# Substitutions in a nanobody designed against a TonB family protein

The target is a TonB family protein from Spongiibacter pelagi, possibly a single domain of it: MAESKCPHDQGIYCPDIEAPRVTELKEGTVQIKYTVLPSGSVSDIEVLESTGDPRWVQAVTGTVHLWKYKKSQKEYKQEFKFSAVLGP

The starting nanobody, numbered sequentially along its chain, is: QVQLAESGGGLVQAGGSLRLSCAASGRTSSLVSMGWFRQAPGKERDFVAGINLFLDKTYYADSVKGRFTITRDNYKNTLYLQMDSLKPEDTAVYYCKGLTFDEETEEISDVWGQGTLVTVSS

Folding the sequences together gives this model.
């Protein structure tokens, strides 16, 4: 039994979205939409909105691309919003 | 545009090893993520292992952790999957999948390779 770290109830493997190792990284948000296929794989990621440091887009999309959801009868759309707040 | 080509599949006895290659060509600077998926006969295509190239971070399905390792050669734009301690249940067609991001158009696209067959005999 593995502890779920997914933001959605149907998620079963959702690796964490980590900060890019770049200089002067700033805060940002990324809102995406994607299709969850019947197999549970993520496809057709679309960026709906991005604010702040644009490098969060690649961090978010490249990681969510590898997420896995429970199998289902039909594909469905899922949204996800990521916010990065950097401490002092 | 990006093309992916897998190679390295074949027949191997249980307990053996294989190394798969996924060579990327074209606008490879647009690749953000790459992963290996596999499809066993009569089953769906499932995640095996992958990398967020932007973060340089690798991920593995529980069923392959400790047995499979992702490595890459950035000069050749090639992702490798080293498969050790192979089991008959690892038999499948292995596919390489990439995620591309075009910075000018902000378009995101999936790209798949053609697949390479791995057969693990008992």
């Amino acid at each position: 039994m593995a502890e779920s770290k997914c933001p959605h109830d149907q998620g079963i493997y959702c690796p964490d979205i980590e900060a890019p190792r770049v200089t002067e990284l700033k805060e940002g948000t990324v809102q995406i939409k994607y299709t969850v296929l019947p197999s549970g794989s993520v496809s057709d990621i679309e960026v709906l909105e991005s604010t702040g440091d644009p490098r969060w887009v690649q961090a978010v999309t490249g990681t969510v691309h590898l997420w896995k959801y429970k199998k289902s009868q039909k594909e469905y759309k899922q949204e996800f919003k990521f916010s990065a707040v950097l401490g002092p | 545009q990006v093309q992916l080509a897998e190679s390295g599949g074949g027949l191997v006895q249980a307990g053996g090893s294989l190394r798969l290659s996924c060579a990327a060509s074209g606008r490879t600077s647009s690749l953000v993520s790459m992963g290996w998926f596999r499809q066993a006969p009569g089953k769906e295509r499932d995640f095996v292992a992958g990398i967020n190239l932007f973060l340089d971070k690798t991920y593995y399905a529980d069923s392959v952790k400790g047995r499979f390792t992702i490595t890459r050669d950035n000069y050749k734009n090639t992702l490798y999957l080293q498969m050790d301690s192979l089991k008959p249940e690892d038999t499948a067609v292995y596919y390489c999948k990439g995620l591309t991001f075009d910075e000018e158009t902000e378009e995101i696209s999936d790209v798949w390779g053609q697949g390479t067959l791995v057969t693990v005999s008992s």

All structures and binding effects described here are computed predictions, not measurements.

1. The first substitution, made with the starting design as the baseline, is Glu106Leu: predicted binding holds. Glu106, in the binder's CDR3, has no stable contact with the target, and leucine only grazes target Val47. Elsewhere, the backbone of binder Tyr60 loses its hydrogen bond to target Tyr13. The leucine probably buries too little surface to help, and the baseline is unchanged.

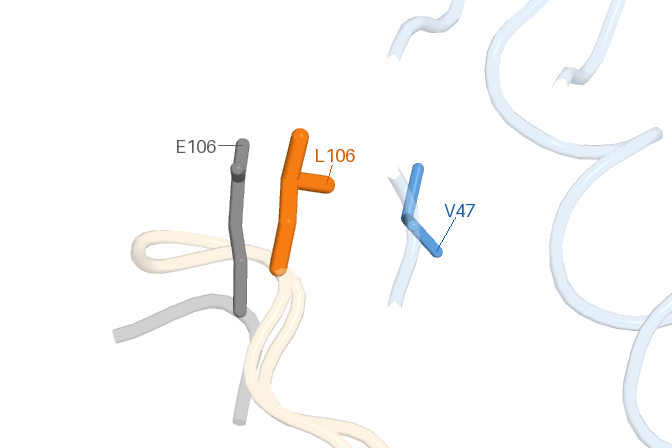
Glu106Leu is shown beside target Val47, with the old side chain in gray, the new one in orange and the target in blue. The close-ups each come from a single predicted structure, whose polar contacts are dashed; only those that persist from model to model count as bonds in the text.

2. The Leu99Asn mutant, modelled in complex with the target, appears to be a weaker binder. Leu99 in CDR3 lies against Thr61 and His65 on a target helix, whereas asparagine reaches only His65. A polar amide is probably a poor replacement for a nonpolar side chain covering this surface. Leu99 is retained.

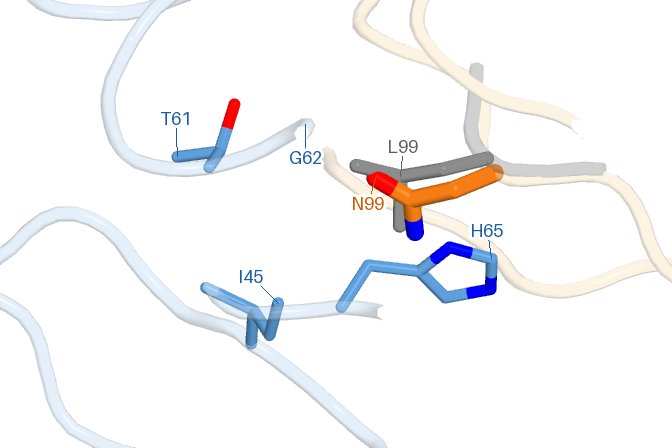
Leu99Asn is shown with target Ile45, Thr61, Gly62 and His65.

3. When Ser33Val is introduced, the predicted complex is much weaker. Ser33 in CDR1 sits against target Gly62 and His65, hydrogen bonding to the backbone of the former and also to the latter. The mutant cannot be placed reliably on the target. Valine lacks the hydroxyl and adds a branch, so both lost bonding and crowding may contribute. Serine stays.

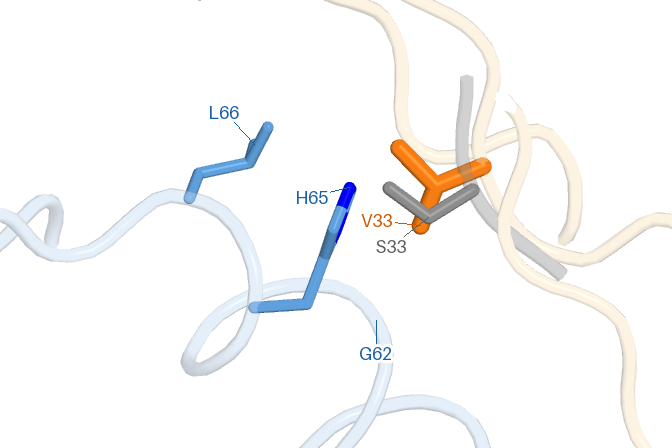
Ser33Val is shown near target Gly62, His65 and Leu66.

4. The next substitution is Asn52Asp: predicted binding worsens sharply. Asn52 in CDR2 rests on target Gly62 and hydrogen bonds to Thr63 and the backbone of Ala59. The mutant has no dependable modelled position. Aspartate is almost the same shape, but it is charged and cannot donate a hydrogen bond to a backbone carbonyl, which suggests that the amide itself matters. The substitution is discarded.

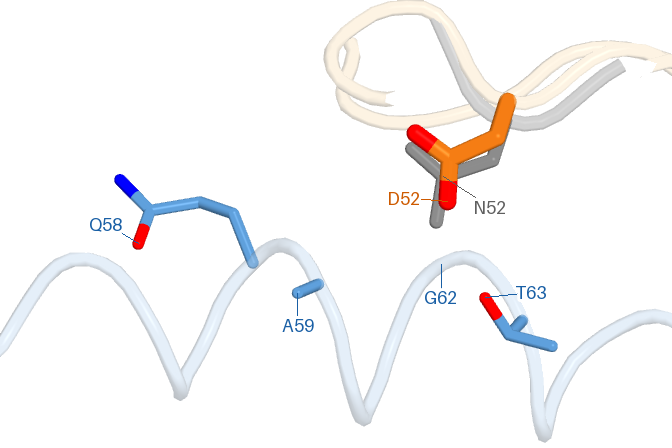
Asn52Asp, laid onto the earlier design's pose, is shown with target Gln58, Ala59, Gly62 and Thr63.

5. The Lys57Thr mutant seems no different as a binder in the model. Lys57 in CDR2 forms a salt bridge with Glu18 in a target loop. Threonine stays against Glu18 and offers a hydrogen bond instead, while binder Phe54 loses contact with target Ala59. One polar interaction apparently substitutes for the other, and the baseline keeps lysine.

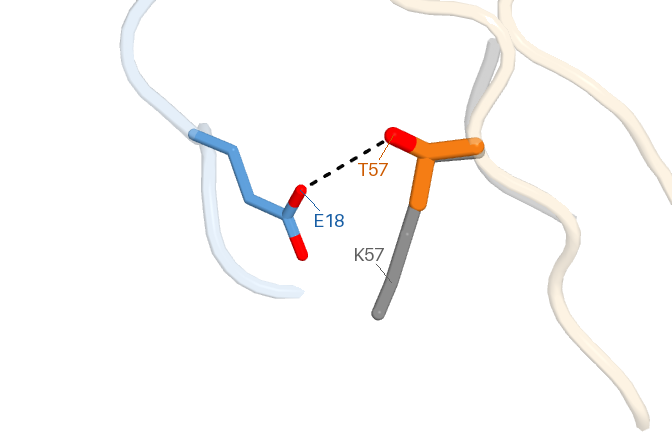
Lys57Thr is shown opposite target Glu18.

6. When Ile108Leu is introduced, the complex is predicted to be tighter. Both side chains at this CDR3 position lie against target Ile45 and Thr61, so the contacts alone do not explain the gain. Leucine branches farther from the backbone and may fit better between the target's loop and helix. This mutant becomes the baseline.

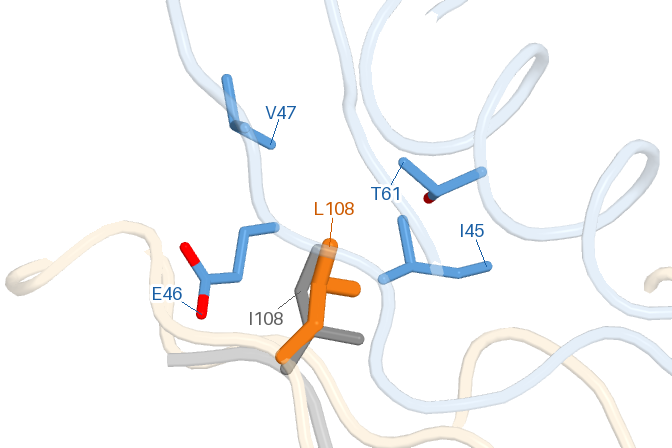
Ile108Leu is shown with target Ile45, Glu46, Val47 and Thr61.

7. Lys57Thr is next tested on the baseline carrying Leu108: predicted binding holds. The salt bridge to target Glu18 again gives way to a hydrogen bond, this time without the accompanying packing. The repeated result suggests that a positive charge is dispensable here, at least when a polar partner for Glu18 remains. The substitution is not carried forward.

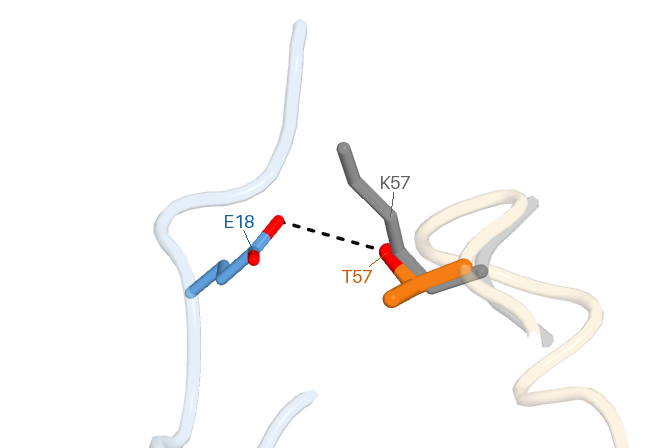
Lys57Thr in the Leu108 background is shown with target Glu18.

8. Modelled with the target, the Phe54Pro mutant appears to be a far weaker binder. The ring of Phe54 in CDR2 spans target Pro20 and the helical residues Arg55, Gln58 and Ala59. No trustworthy arrangement of the complex emerges with proline. It removes a broad nonpolar surface and constrains the loop backbone, and either effect could be responsible. Phe54 is retained.

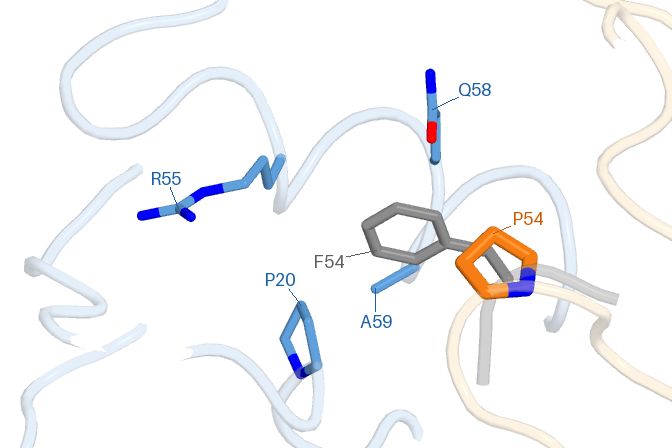
Phe54Pro is shown among target Pro20, Arg55, Gln58 and Ala59.

9. With Tyr59Ser, the predicted complex is weaker. Tyr59 in CDR2 covers a largely hydrophobic patch formed by target Tyr13, Pro15 and Leu66. Serine keeps only the contact with Tyr13. It preserves a hydroxyl but lacks the ring, so the loss probably reflects reduced reach and nonpolar coverage. The baseline keeps tyrosine.

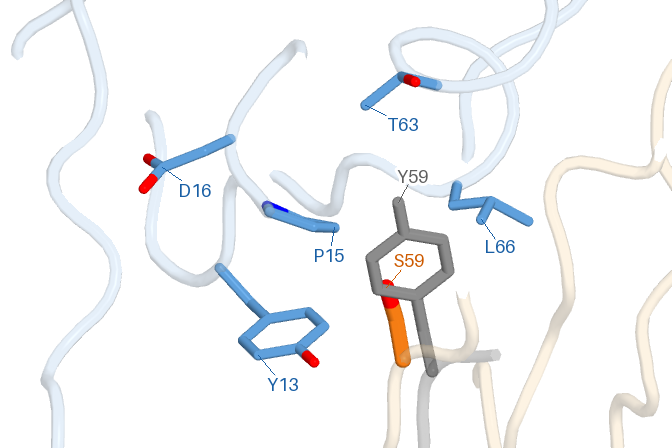
Tyr59Ser is shown with target Tyr13, Pro15, Asp16, Thr63 and Leu66.

10. The next substitution is Phe101Leu: predicted binding improves. Phenylalanine and leucine at this CDR3 position both meet Val57 and Gln58 on the target helix, so no new partner accounts for the difference. A smaller, more flexible hydrophobic side chain may settle more easily against the helix than a rigid ring. Leu101 joins Leu108 in the baseline.

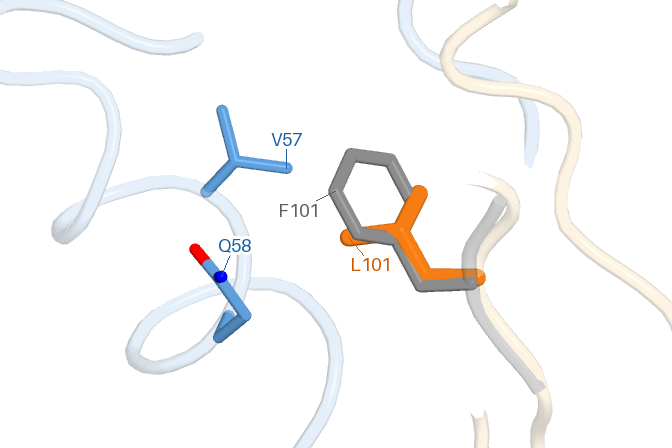
Phe101Leu is shown beside target Val57 and Gln58.

11. The Ser33Trp mutant, as modelled, seems to bind much more weakly. Tryptophan still hydrogen bonds to target His65 and lies against His65 and Leu66, but the contacts that serine makes with Gly62 disappear. Binder Asn52 also loses its hydrogen bonds to target Ala59 and Thr63, and binder Asp46 its salt bridge with target Lys68. The large ring probably holds the binder away from the helix, and it is not adopted.

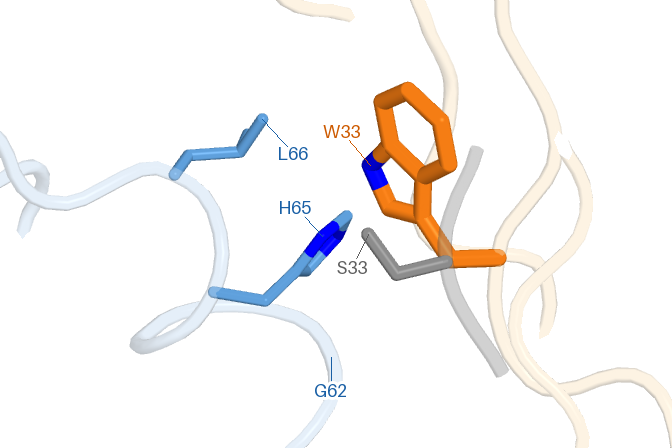
Ser33Trp is shown with target Gly62, His65 and Leu66.

12. When Asn52Tyr is introduced, the predicted complex is far weaker. The mutant's position on the target is uncertain, so no contacts can be assigned in place of those with target Ala59, Gly62 and Thr63. Tyrosine is probably too long to reproduce them. Together with the aspartate result, this suggests a need for both compact size and amide chemistry. Asn52 stays.

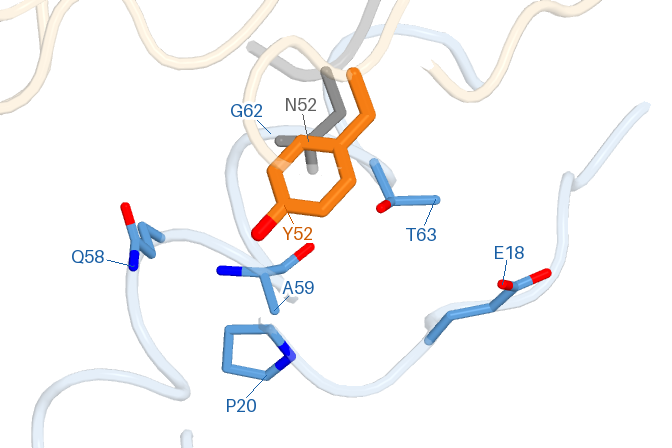
Asn52Tyr is shown near target Glu18, Pro20, Gln58, Ala59, Gly62 and Thr63.

13. The following mutant carries Gly50Arg: predicted binding worsens greatly. Gly50 in CDR2 makes only marginal contact with target Leu66, and with arginine the model settles on no reliable binding mode. Glycine may matter for the room it leaves, since a long, charged side chain would have to fit beside the hydrophobic Leu66. The baseline is unchanged.

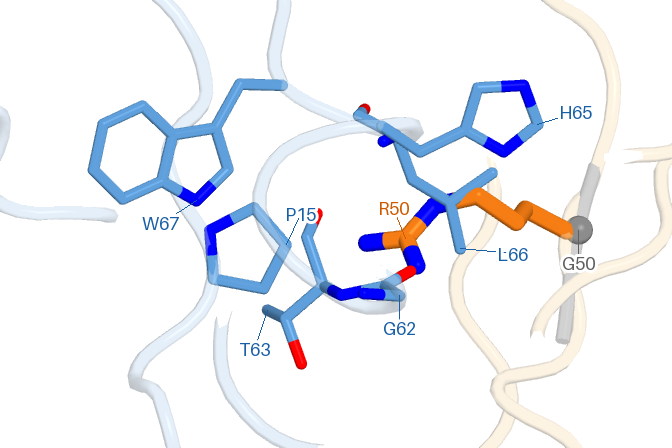
Gly50Arg, laid onto the earlier design's pose, is shown with target Pro15, Gly62, Thr63, His65, Leu66 and Trp67.

14. The Gly50Asn mutant appears to be a much weaker binder in the modelled complex. Asparagine makes fuller contact with target Leu66, but binder Ser33 and Asn52 lose their hydrogen bonds to the target backbone at Gly62 and Ala59, respectively. The salt bridge from binder Asp46 to target Lys68 also breaks. Even a modest, neutral side chain seems to obstruct close approach, so glycine is kept.

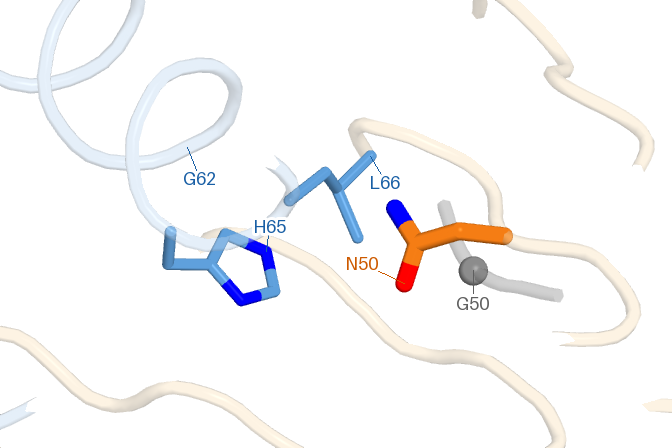
Gly50Asn is shown with target Gly62, His65 and Leu66.

15. With Ser33Ile, the complex is predicted to be far weaker. Serine's hydrogen bonds to target Gly62 and His65 cannot be made by the isoleucine side chain, and the mutant has no well-defined placement. As with valine, a branched nonpolar group seems ill suited to a site so close to the helix backbone. The substitution is dropped.

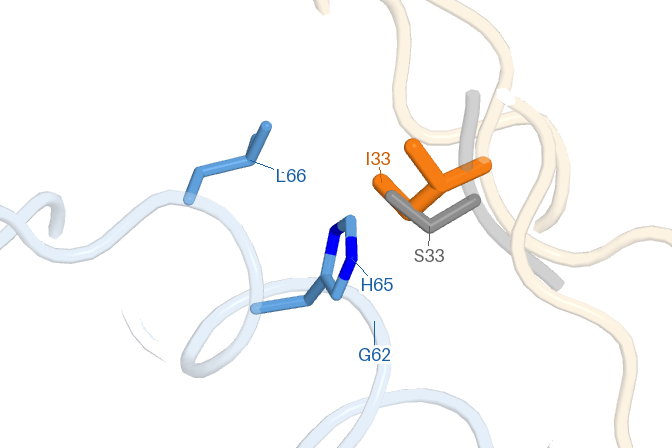
Ser33Ile is shown beside target Gly62, His65 and Leu66.

16. The next substitution is Ser33Phe: predicted binding worsens substantially. The ring meets target His65 and Leu66 but makes neither of serine's hydrogen bonds. Binder Asn52 gains a hydrogen bond to the backbone of target Gly62, yet binder Lys97 loses its hydrogen bond to target Val42 and its packing against His65. The salt bridge from binder Asp46 to target Lys68 is also lost. Every replacement for Ser33 is larger and lacks its hydroxyl, so size and bonding cannot be separated as causes. Serine remains.

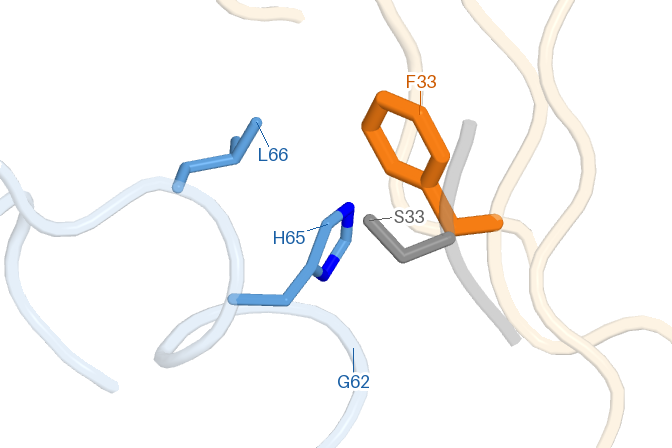
Ser33Phe is shown near target Gly62, His65 and Leu66.

17. The Glu103Leu mutant, modelled with the target, appears to be a stronger binder. In the baseline, Glu103 in CDR3 hydrogen bonds to target Gln58. Leucine lies against that residue instead, and binder Leu108 gains contact with target Glu46. An exposed hydrogen bond competes with water and may be worth less than nonpolar packing, although a small adjustment of CDR3 could also contribute. This mutant becomes the baseline.

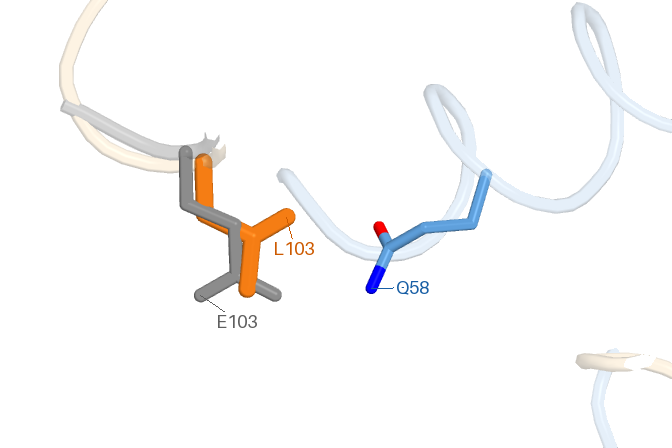
Glu103Leu is shown against target Gln58.

The best design overall is Phe101Leu + Glu103Leu + Ile108Leu. It has a confidently modelled interface and is predicted to bind far better than the starting nanobody.

Its sequence is: QVQLAESGGGLVQAGGSLRLSCAASGRTSSLVSMGWFRQAPGKERDFVAGINLFLDKTYYADSVKGRFTITRDNYKNTLYLQMDSLKPEDTAVYYCKGLTLDLETEELSDVWGQGTLVTVSS

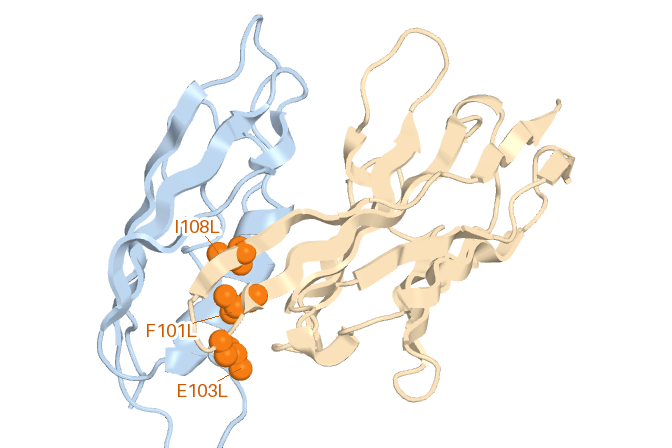
The final complex is shown with the target in pale blue, the binder in pale orange and the side chains that differ from the start as orange spheres.

The predictions favor a binder that closely approaches the target helix around Gly62. This appears to require a small hydroxyl side chain at binder position 33, a neutral amide at 52 and no side chain at 50. Ser33 and Asn52 hydrogen bond directly to the helix backbone, while Gly50 seems to leave room for Leu66.

Around this center, the predictions favor nonpolar coverage. Binder Phe54 spans target Pro20, Arg55 and Gln58, and binder Tyr59 covers target Tyr13, Pro15 and Leu66. In CDR3, leucine is the preferred residue among those tried at 99, 101, 103 and 108, where it meets target Ile45, Val57, Gln58, Thr61 and His65. The preference does not extend to binder position 106, where leucine brings no predicted gain. Position 57 accepts either lysine or threonine opposite target Glu18.

The final model also retains the salt bridge from binder Asp46 to target Lys68 and the hydrogen bonds from binder Lys97 to target Val42 and His65, although neither position is tested directly. The predictions argue most strongly against added bulk at binder positions 33, 50 and 52, a negative charge at 52 and proline at 54, and less strongly against polar replacements such as serine at 59 or asparagine at 99.